Replacements in a minibinder against a dioxygenase LigA domain protein

The target is the extradiol ring-cleavage dioxygenase LigAB LigA subunit domain-containing protein from Sphingomonadales.

Target sequence: MSCGSVEQLLYDVSTSRSRREAFCQNPKEAVGKYALTDPEQNMVVGLNVEDLFEYGINPMLLMGFWTSVRGPQSMPEYLARVPDLASRLEASSG

Starting minibinder sequence: SDYELFKLYIRALKAWAKHGSKKRTKEAVKFFIPIFKNLVEDDKELGKKFKKEAEEILKEVEKQ

Modelled complex:
């Protein structure tokens, strides 16, 4: 039960190609190497960025994790699922 | 493209700097630099440019 352990996992995946490849190949095994609760593991394995955001994960790390795993072309999906950032960006462009 | 990702990350960081806490913004910049450099590791100049711009954003937040 540690928000910090979740953030460490996301950071490792985002900053290491080999760890990112391992996560993408077998996400359940990859998350099992960290001291995460079952709900934390499920949120990460399912790429449930909405729940991770509400859980308190740093939103920039969450965005970095998403683009690392799904690729930058997937950002419209991320913005739809975590609309807080999208509304901030729209307000800035107006 | 890597440049589109650059622009997205900078816009996001600026948006957070306007409405986030100084502490959270410092942490975000600290995470985002190595993440972006890893994502564009084949374009080291773009990684350097991102680091420079992100550090400038942090400087502005620290003045507040």
């Amino acid at each position: 039960m540690s928000c910090g352990s979740v953030e460490q996992l996301l950071y490792d995946v985002s900053t290491s190609r080999s760890r990112r490849e391992a996560f993408c190949q077998n996400p359940k095994e990859a998350v099992g190497k960290y001291a995460l609760t079952d709900p934390e593991q499920n949120m990460v394995v399912g790429l449930n960025v909405e729940d991770l955001f509400e859980y308190g994960i740093n939103p920039m790390l969450l965005m970095g994790f998403w683009t690392s795993v799904r690729g930058p072309q997937s950002m419209p999906e991320y913005l739809a699922r975590v609309p807080d950032l999208a509304s901030r960006l729209e307000a800035s462009s107006g | 493209s890597d440049y589109e990702l650059f622009k997205l990350y900078i816009r996001a960081l600026k948006a957070w700097a306007k409405h986030g806490s100084k502490k959270r913004t410092k942490e975000a910049v600290k995470f985002f630099i190595p993440i972006f450099k890893n994502l564009v590791e084949d374009d080291k100049e773009l990684g350097k440019k991102f680091k420079k711009e992100a550090e400038e954003i942090l400087k502005e937040v620290e003045k507040q």

Every structure and outcome described here is a computational prediction, and nothing has been measured.

The first variant makes the binder replacements Ala12Lys, Trp16Met and Glu27Met, and its predicted affinity is lower. In the starting design, Ala12 and Trp16 both rest on target Met60, while Glu27 only grazes target Asn58. The variant cannot be placed reliably, so its contacts are unknown, but adding a charge and removing a ring beside a nonpolar methionine are plausible costs. The starting design remains the running best.

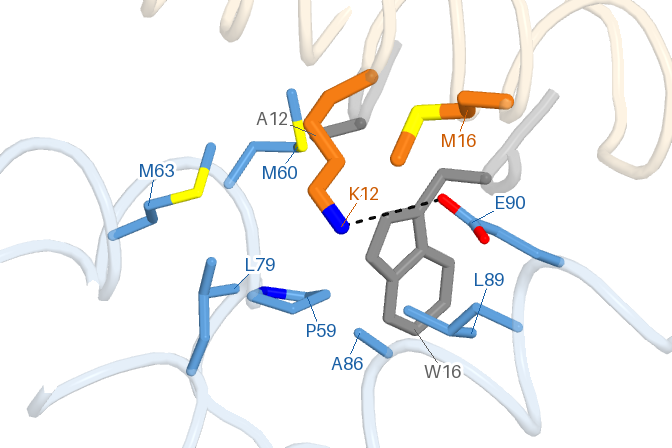
Ala12Lys and Trp16Met near target Pro59, Met60 and Met63, with old side chains in gray, new ones in orange and target residues in blue. Throughout, dashed lines are the polar contacts of just the one model drawn; the description keeps to bonds found in a majority of the models.

Arg11Ile with Trp16Ile is predicted to be very harmful. Binder Arg11 originally lies against target Leu89, and Trp16 covers target Pro59 and Met60. No dependable binding arrangement emerges, perhaps because short, branched isoleucines cannot reach as far as the side chains they replace.

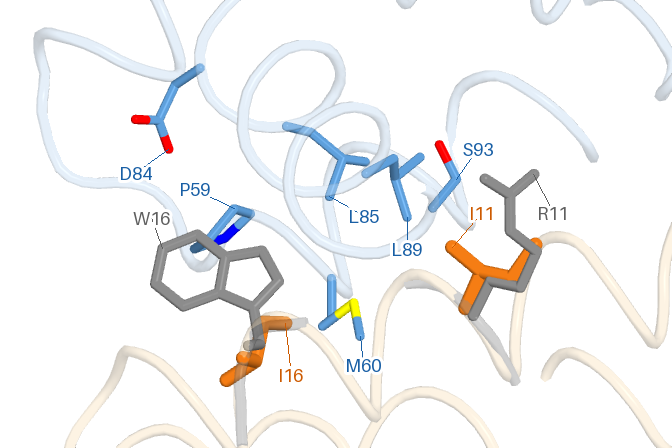
Trp16Ile and Arg11Ile, laid onto the earlier design's pose, near target Pro59, Met60 and Leu89.

With Arg11Leu, Ala12Asp and Leu13Glu, predicted affinity is much lower. The original residues face target Leu89, Leu85 and Met60, although Leu13 hardly makes contact. The variant's position is uncertain. Burying a carboxylate strips it of water, so acidic side chains probably suit this oily surface poorly.

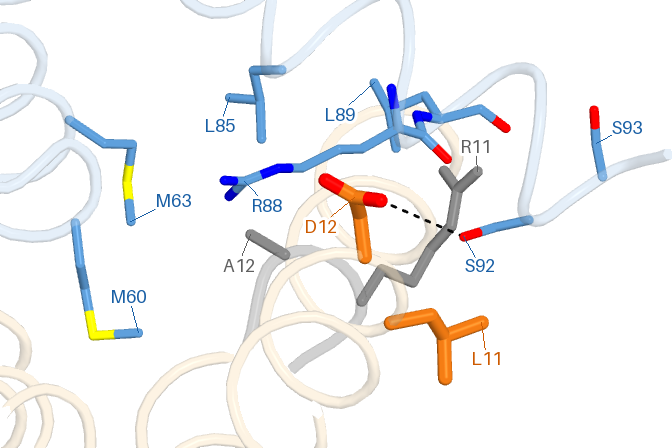
Ala12Asp and Arg11Leu beside target Met60, Leu85 and Leu89.

Next come Leu8Trp, Leu13Val and Leu39Asn, and the modelled interface improves greatly. In the binder's first helix, Leu8 touches target Met75, whereas the broader Trp8 also reaches target Leu79. Val13 has no consistent contact. In the second helix, Asn39 stays against target Ser68 and adds a hydrogen bond that leucine's side chain cannot make. Elsewhere, binder Glu4 meets target Pro72, binder His19 meets target Arg88, and binder Asn38 trades hydrogen bonds with target Thr15 and Arg20 for one with the Ser14 backbone. Wider nonpolar coverage and a polar partner for the serine may both contribute. All three replacements are carried forward in the new running best.

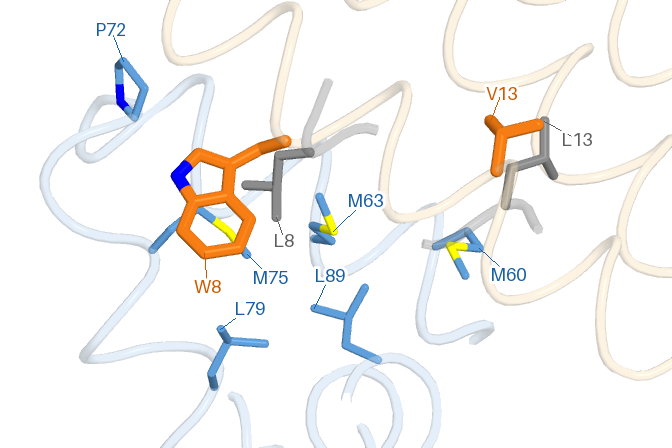
Leu8Trp and Leu13Val with target Met60, Met75 and Leu79.

Combining Trp8Ile, Asn39Leu and Val40Ala lowers predicted affinity sharply. The replacements remove the ring spanning target Met75 and Leu79 and the amide bonded to target Ser68, while binder Val40 has no stable contact to lose. The complex is too uncertain to inspect, but giving up those recent gains is a likely explanation.

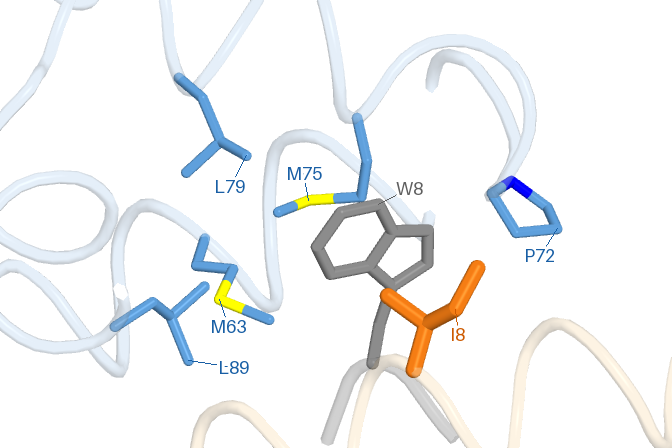
Trp8Ile, overlaid on the earlier design's pose, near target Met75 and Leu79.

Under Leu5Met and Pro34Ile, the modelled interface deteriorates markedly. Met5 keeps leucine's contacts with target Thr67 and Pro72, while position 34 moves from target Tyr11 to Thr15. Binder Phe31 shifts its contacts, and binder Asn38 loses its bond to the target Ser14 backbone. Proline constrains a backbone, so replacing it may change how the second helix sits.

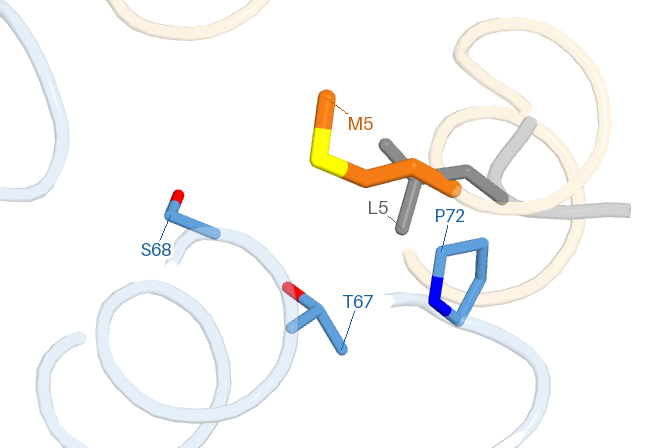
Leu5Met beside target Thr67, Ser68 and Pro72.

The pair Trp8Ile and Glu41Tyr is predicted to be strongly harmful. In the running best, Glu41 sits in a loop and forms a salt bridge with target Arg17. No trustworthy complex is obtained, but neutral tyrosine cannot supply that charge, and isoleucine presumably covers less of target Met75 and Leu79 than tryptophan does.

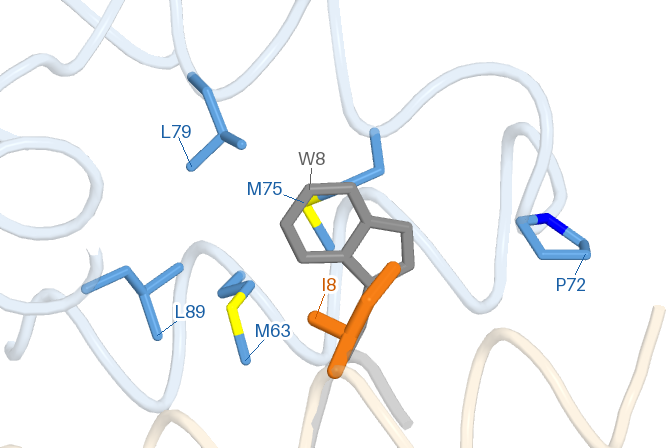
Trp8Ile among target Pro72, Met75 and Leu79.

A variant carrying Trp16Met, Lys18Arg and Pro34Phe has far lower predicted affinity. Beforehand, Trp16 contacts target Pro59, Met60 and Arg88, Lys18 bonds to the target Ser92 backbone, and Pro34 rests on target Tyr11. With both helices altered and no clear placement afterward, the loss cannot be assigned to any one replacement.

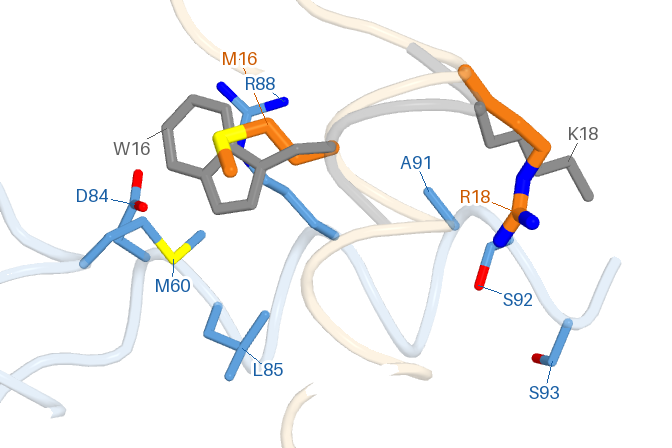
Trp16Met and Lys18Arg, laid onto the earlier design's pose, near target Met60, Arg88 and Ser92.

Trp16Tyr, Phe32Leu and Ile35Val together are predicted to be harmful. Tyr16 leaves target Pro59 but gains Leu85 and a hydrogen bond to Asp84, which also forms a salt bridge with binder Arg24. Leu32 holds on to target Met63 but loses Met60, and Val35 keeps target Ser14 and Gly64. The new polar contacts apparently do not make up for smaller packing side chains.

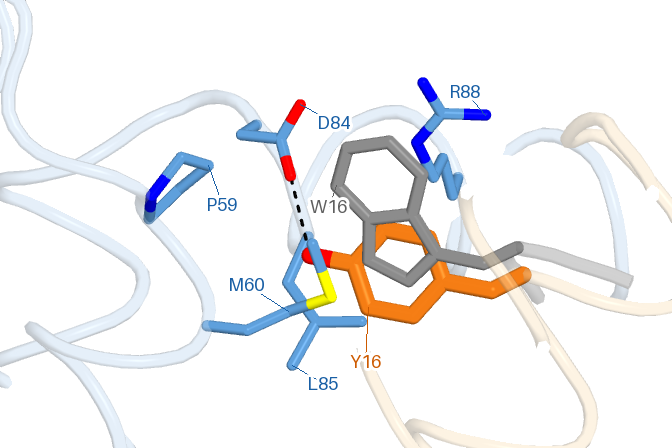
Trp16Tyr with target Met60, Asp84, Leu85 and Arg88.

After Ser1Thr and Tyr9Phe, predicted affinity is much lower. Position 1 only brushes target Pro72 in either form. Phe9 still lies against target Met63 and Thr67, but lacks the hydroxyl that bonds to Thr67. That bond is the only contact seen to change, making it the likelier cause, although Tyr9Phe is not tested alone.

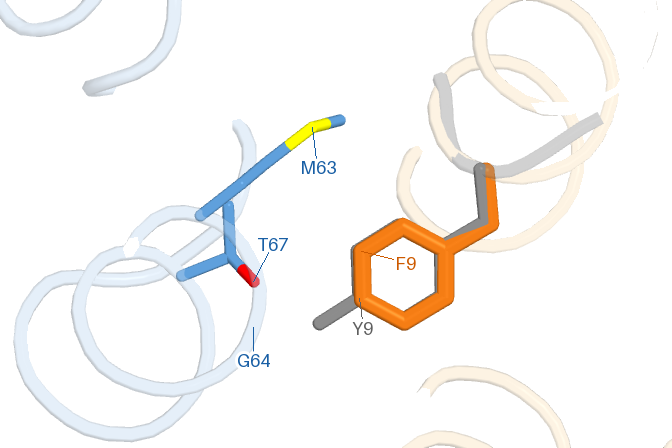
Tyr9Phe beside target Met63, Gly64 and Thr67.

With His19Gln and Val40Ala, the modelled interface improves. Gln19 lies against target Arg88 just as histidine does, and position 40 has no lasting target contact before or after, so the contacts do not explain the gain. This variant becomes the running best, and both replacements are kept.

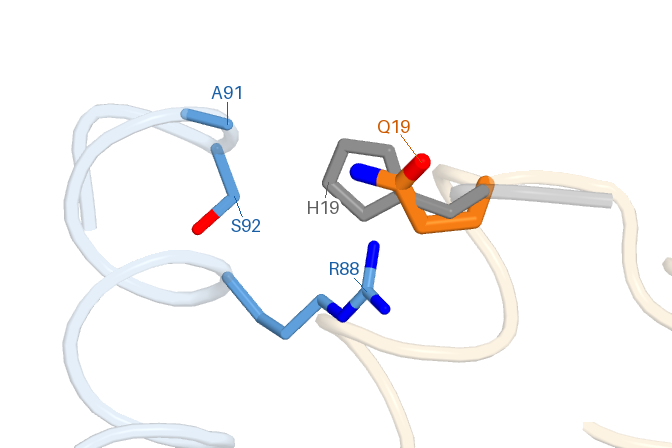
His19Gln near target Arg88, Ala91 and Ser92.

Trp8Val plus Arg24Lys is predicted to do substantial harm. Binder Arg24 leans on target Met60, and lysine preserves its charge, whereas valine is far smaller than the tryptophan over target Met75 and Leu79. Lost coverage at position 8 is a reasonable guess, though there is no reliable structure to check.

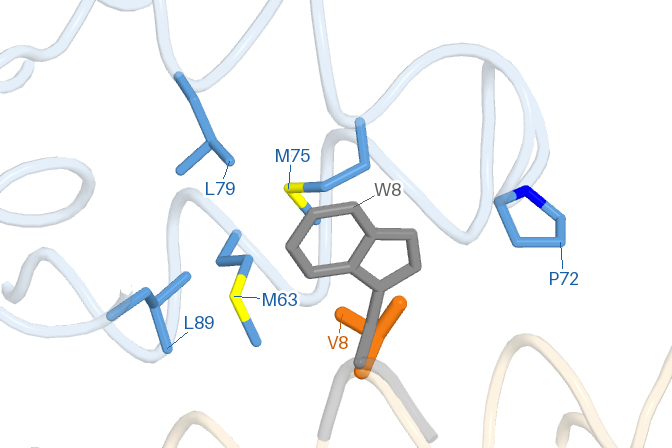
Trp8Val near target Met75 and Leu79.

Introducing Ala28Arg and Asn38Met makes the modelled interface deteriorate severely. Arg28 extends from target Met60 to Asn58 and Pro59. Met38 spreads across target Ser14 to Arg17 and reaches Arg20, but gives up asparagine's hydrogen bonds to the Ser14 and Arg17 backbone. Binder Glu27 also loses its hydrogen bond to target Asn58, and binder Asp42 its salt bridge to target Arg17. Touching more residues seems a poor exchange for these polar pairings.

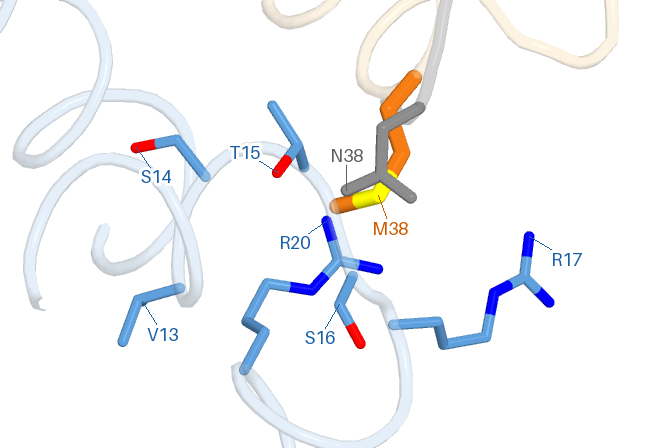
Asn38Met alongside target Ser14, Thr15, Ser16, Arg17 and Arg20.

For Ala12Leu with Asn38Glu, predicted affinity is far lower. Ala12 fits against target Met63 and Leu85, where leucine may be too bulky. Charged glutamate, unlike Asn38, cannot donate a side-chain hydrogen bond to the target backbone. Either could explain why the variant finds no convincing position.

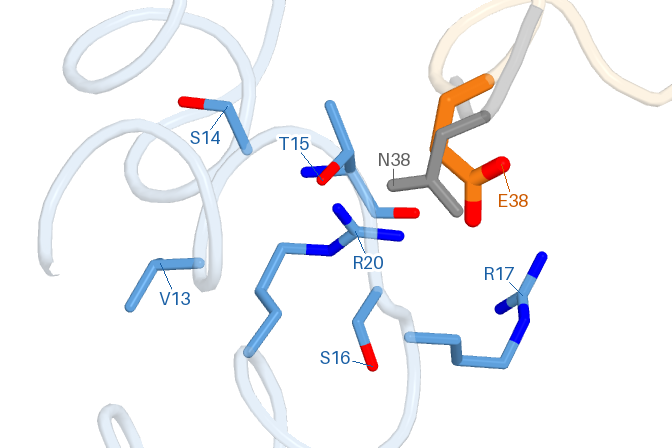
Asn38Glu near target Ser14, Ser16 and Arg17.

Ser1Tyr and Trp8Arg are jointly predicted to be very harmful. Ser1 has little contact with target Pro72 to lose, but position 8 now offers a flexible, charged side chain to nonpolar target Met75 and Leu79. That mismatch is a plausible cause, although the new contacts cannot be resolved.

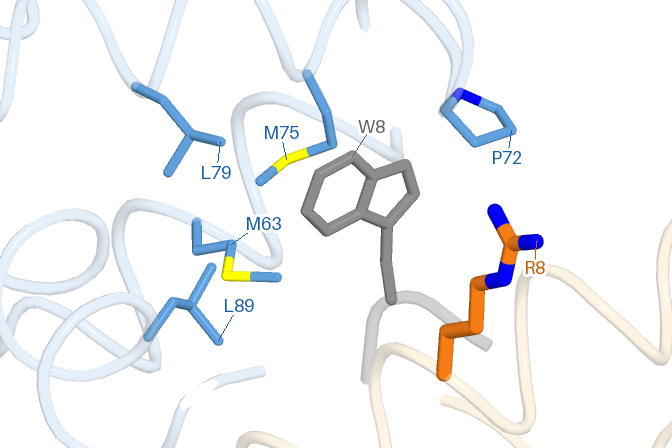
Trp8Arg, overlaid on the earlier design's pose, near target Met75 and Leu79.

When Arg11Glu, Ile35Val and Asn39Leu are combined, the modelled interface deteriorates greatly. Glu11 scarcely reaches target Leu89, Val35 leaves target Gly64 and only skims Ser14 and Thr15, and Leu39 loses both packing and hydrogen bonding with target Ser68. Binder Asn38 also loses its bond to target Ser14, suggesting a general loosening.

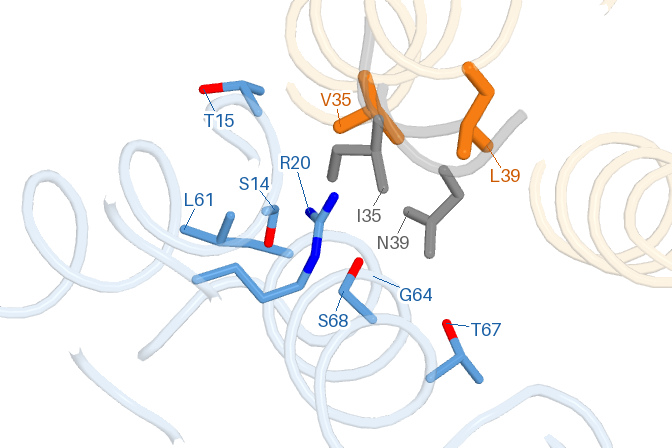
Ile35Val and Asn39Leu with target Ser14, Gly64 and Ser68.

Tyr9Phe, Arg24Glu and Ile35Val give much lower predicted affinity. Phe9 again lacks the bond to target Thr67, Glu24 comes away from target Met60, and Val35 retains target Ser14 but not Gly64. The result fits a role for the Tyr9 hydroxyl, though the other losses may matter too.

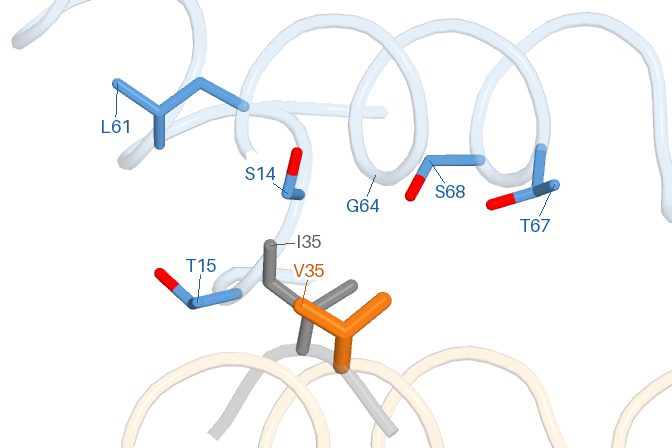
Ile35Val near target Ser14, Thr15 and Gly64.

The set Arg11Met, Phe32Tyr and Glu41Phe is predicted to be harmful. Each new side chain keeps its packing partners: target Leu89 for Met11, target Met60 and Met63 for Tyr32, and target Arg17 for Phe41. However, Arg17 loses its salt bridges to binder positions 41 and 42. That may outweigh gains such as a hydrogen bond from binder Trp8 to the target Pro72 backbone.

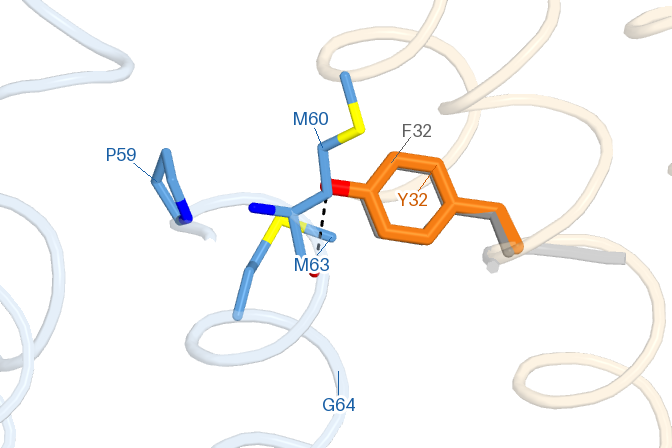
Phe32Tyr beside target Met60 and Met63.

With Ser1Leu, Gln19Trp and Asn39Lys, predicted affinity falls steeply. Position 1 is peripheral, but a bulky ring replaces the glutamine against target Arg88, and a long, charged side chain replaces the amide bonded to target Ser68. Either might fit poorly, and the binding arrangement is too uncertain to distinguish them.

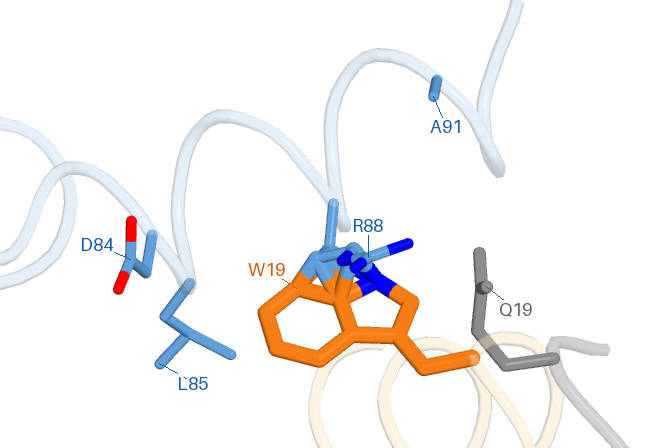
Gln19Trp near target Asp84, Arg88 and Ala91.

The best design overall carries Leu8Trp, Leu13Val, His19Gln, Leu39Asn and Val40Ala. Its interface is modelled with confidence, and its predicted affinity is far higher than that of the starting design.

Final sequence: SDYELFKWYIRAVKAWAKQGSKKRTKEAVKFFIPIFKNNAEDDKELGKKFKKEAEEILKEVEKQ

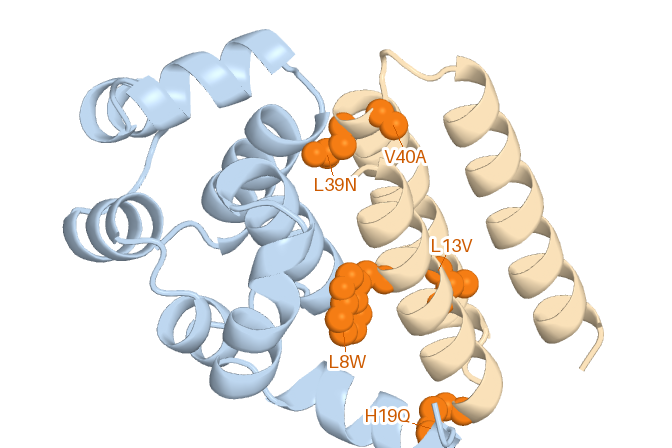
The whole final complex, with the target in pale blue, the binder in pale orange and side chains that differ from the start as orange spheres.

For this target, the predictions favor large aromatic side chains over its methionine-rich surface: binder Trp8 on target Met75 and Leu79, Trp16 on target Met60 and Arg88, and Phe32 on target Met60 and Met63. Binder Phe31, Pro34 and Ile35 extend the packing toward target Tyr11, Leu61, Ser14 and Gly64, while small alanines suit binder positions 12 and 28.

Around that core, they favor well-matched polar groups: the hydroxyl of binder Tyr9 for target Thr67, short amides at 38 and 39 for the target backbone near Ser14 and for Ser68, and acids at 41 and 42 for target Arg17.

The predictions argue against shrinking the tryptophans, putting charge at position 8, adding charge or bulk at 12, and trading hydrogen bonds or salt bridges for nonpolar contact alone. Because every variant combines replacements, these preferences for individual positions remain inferences.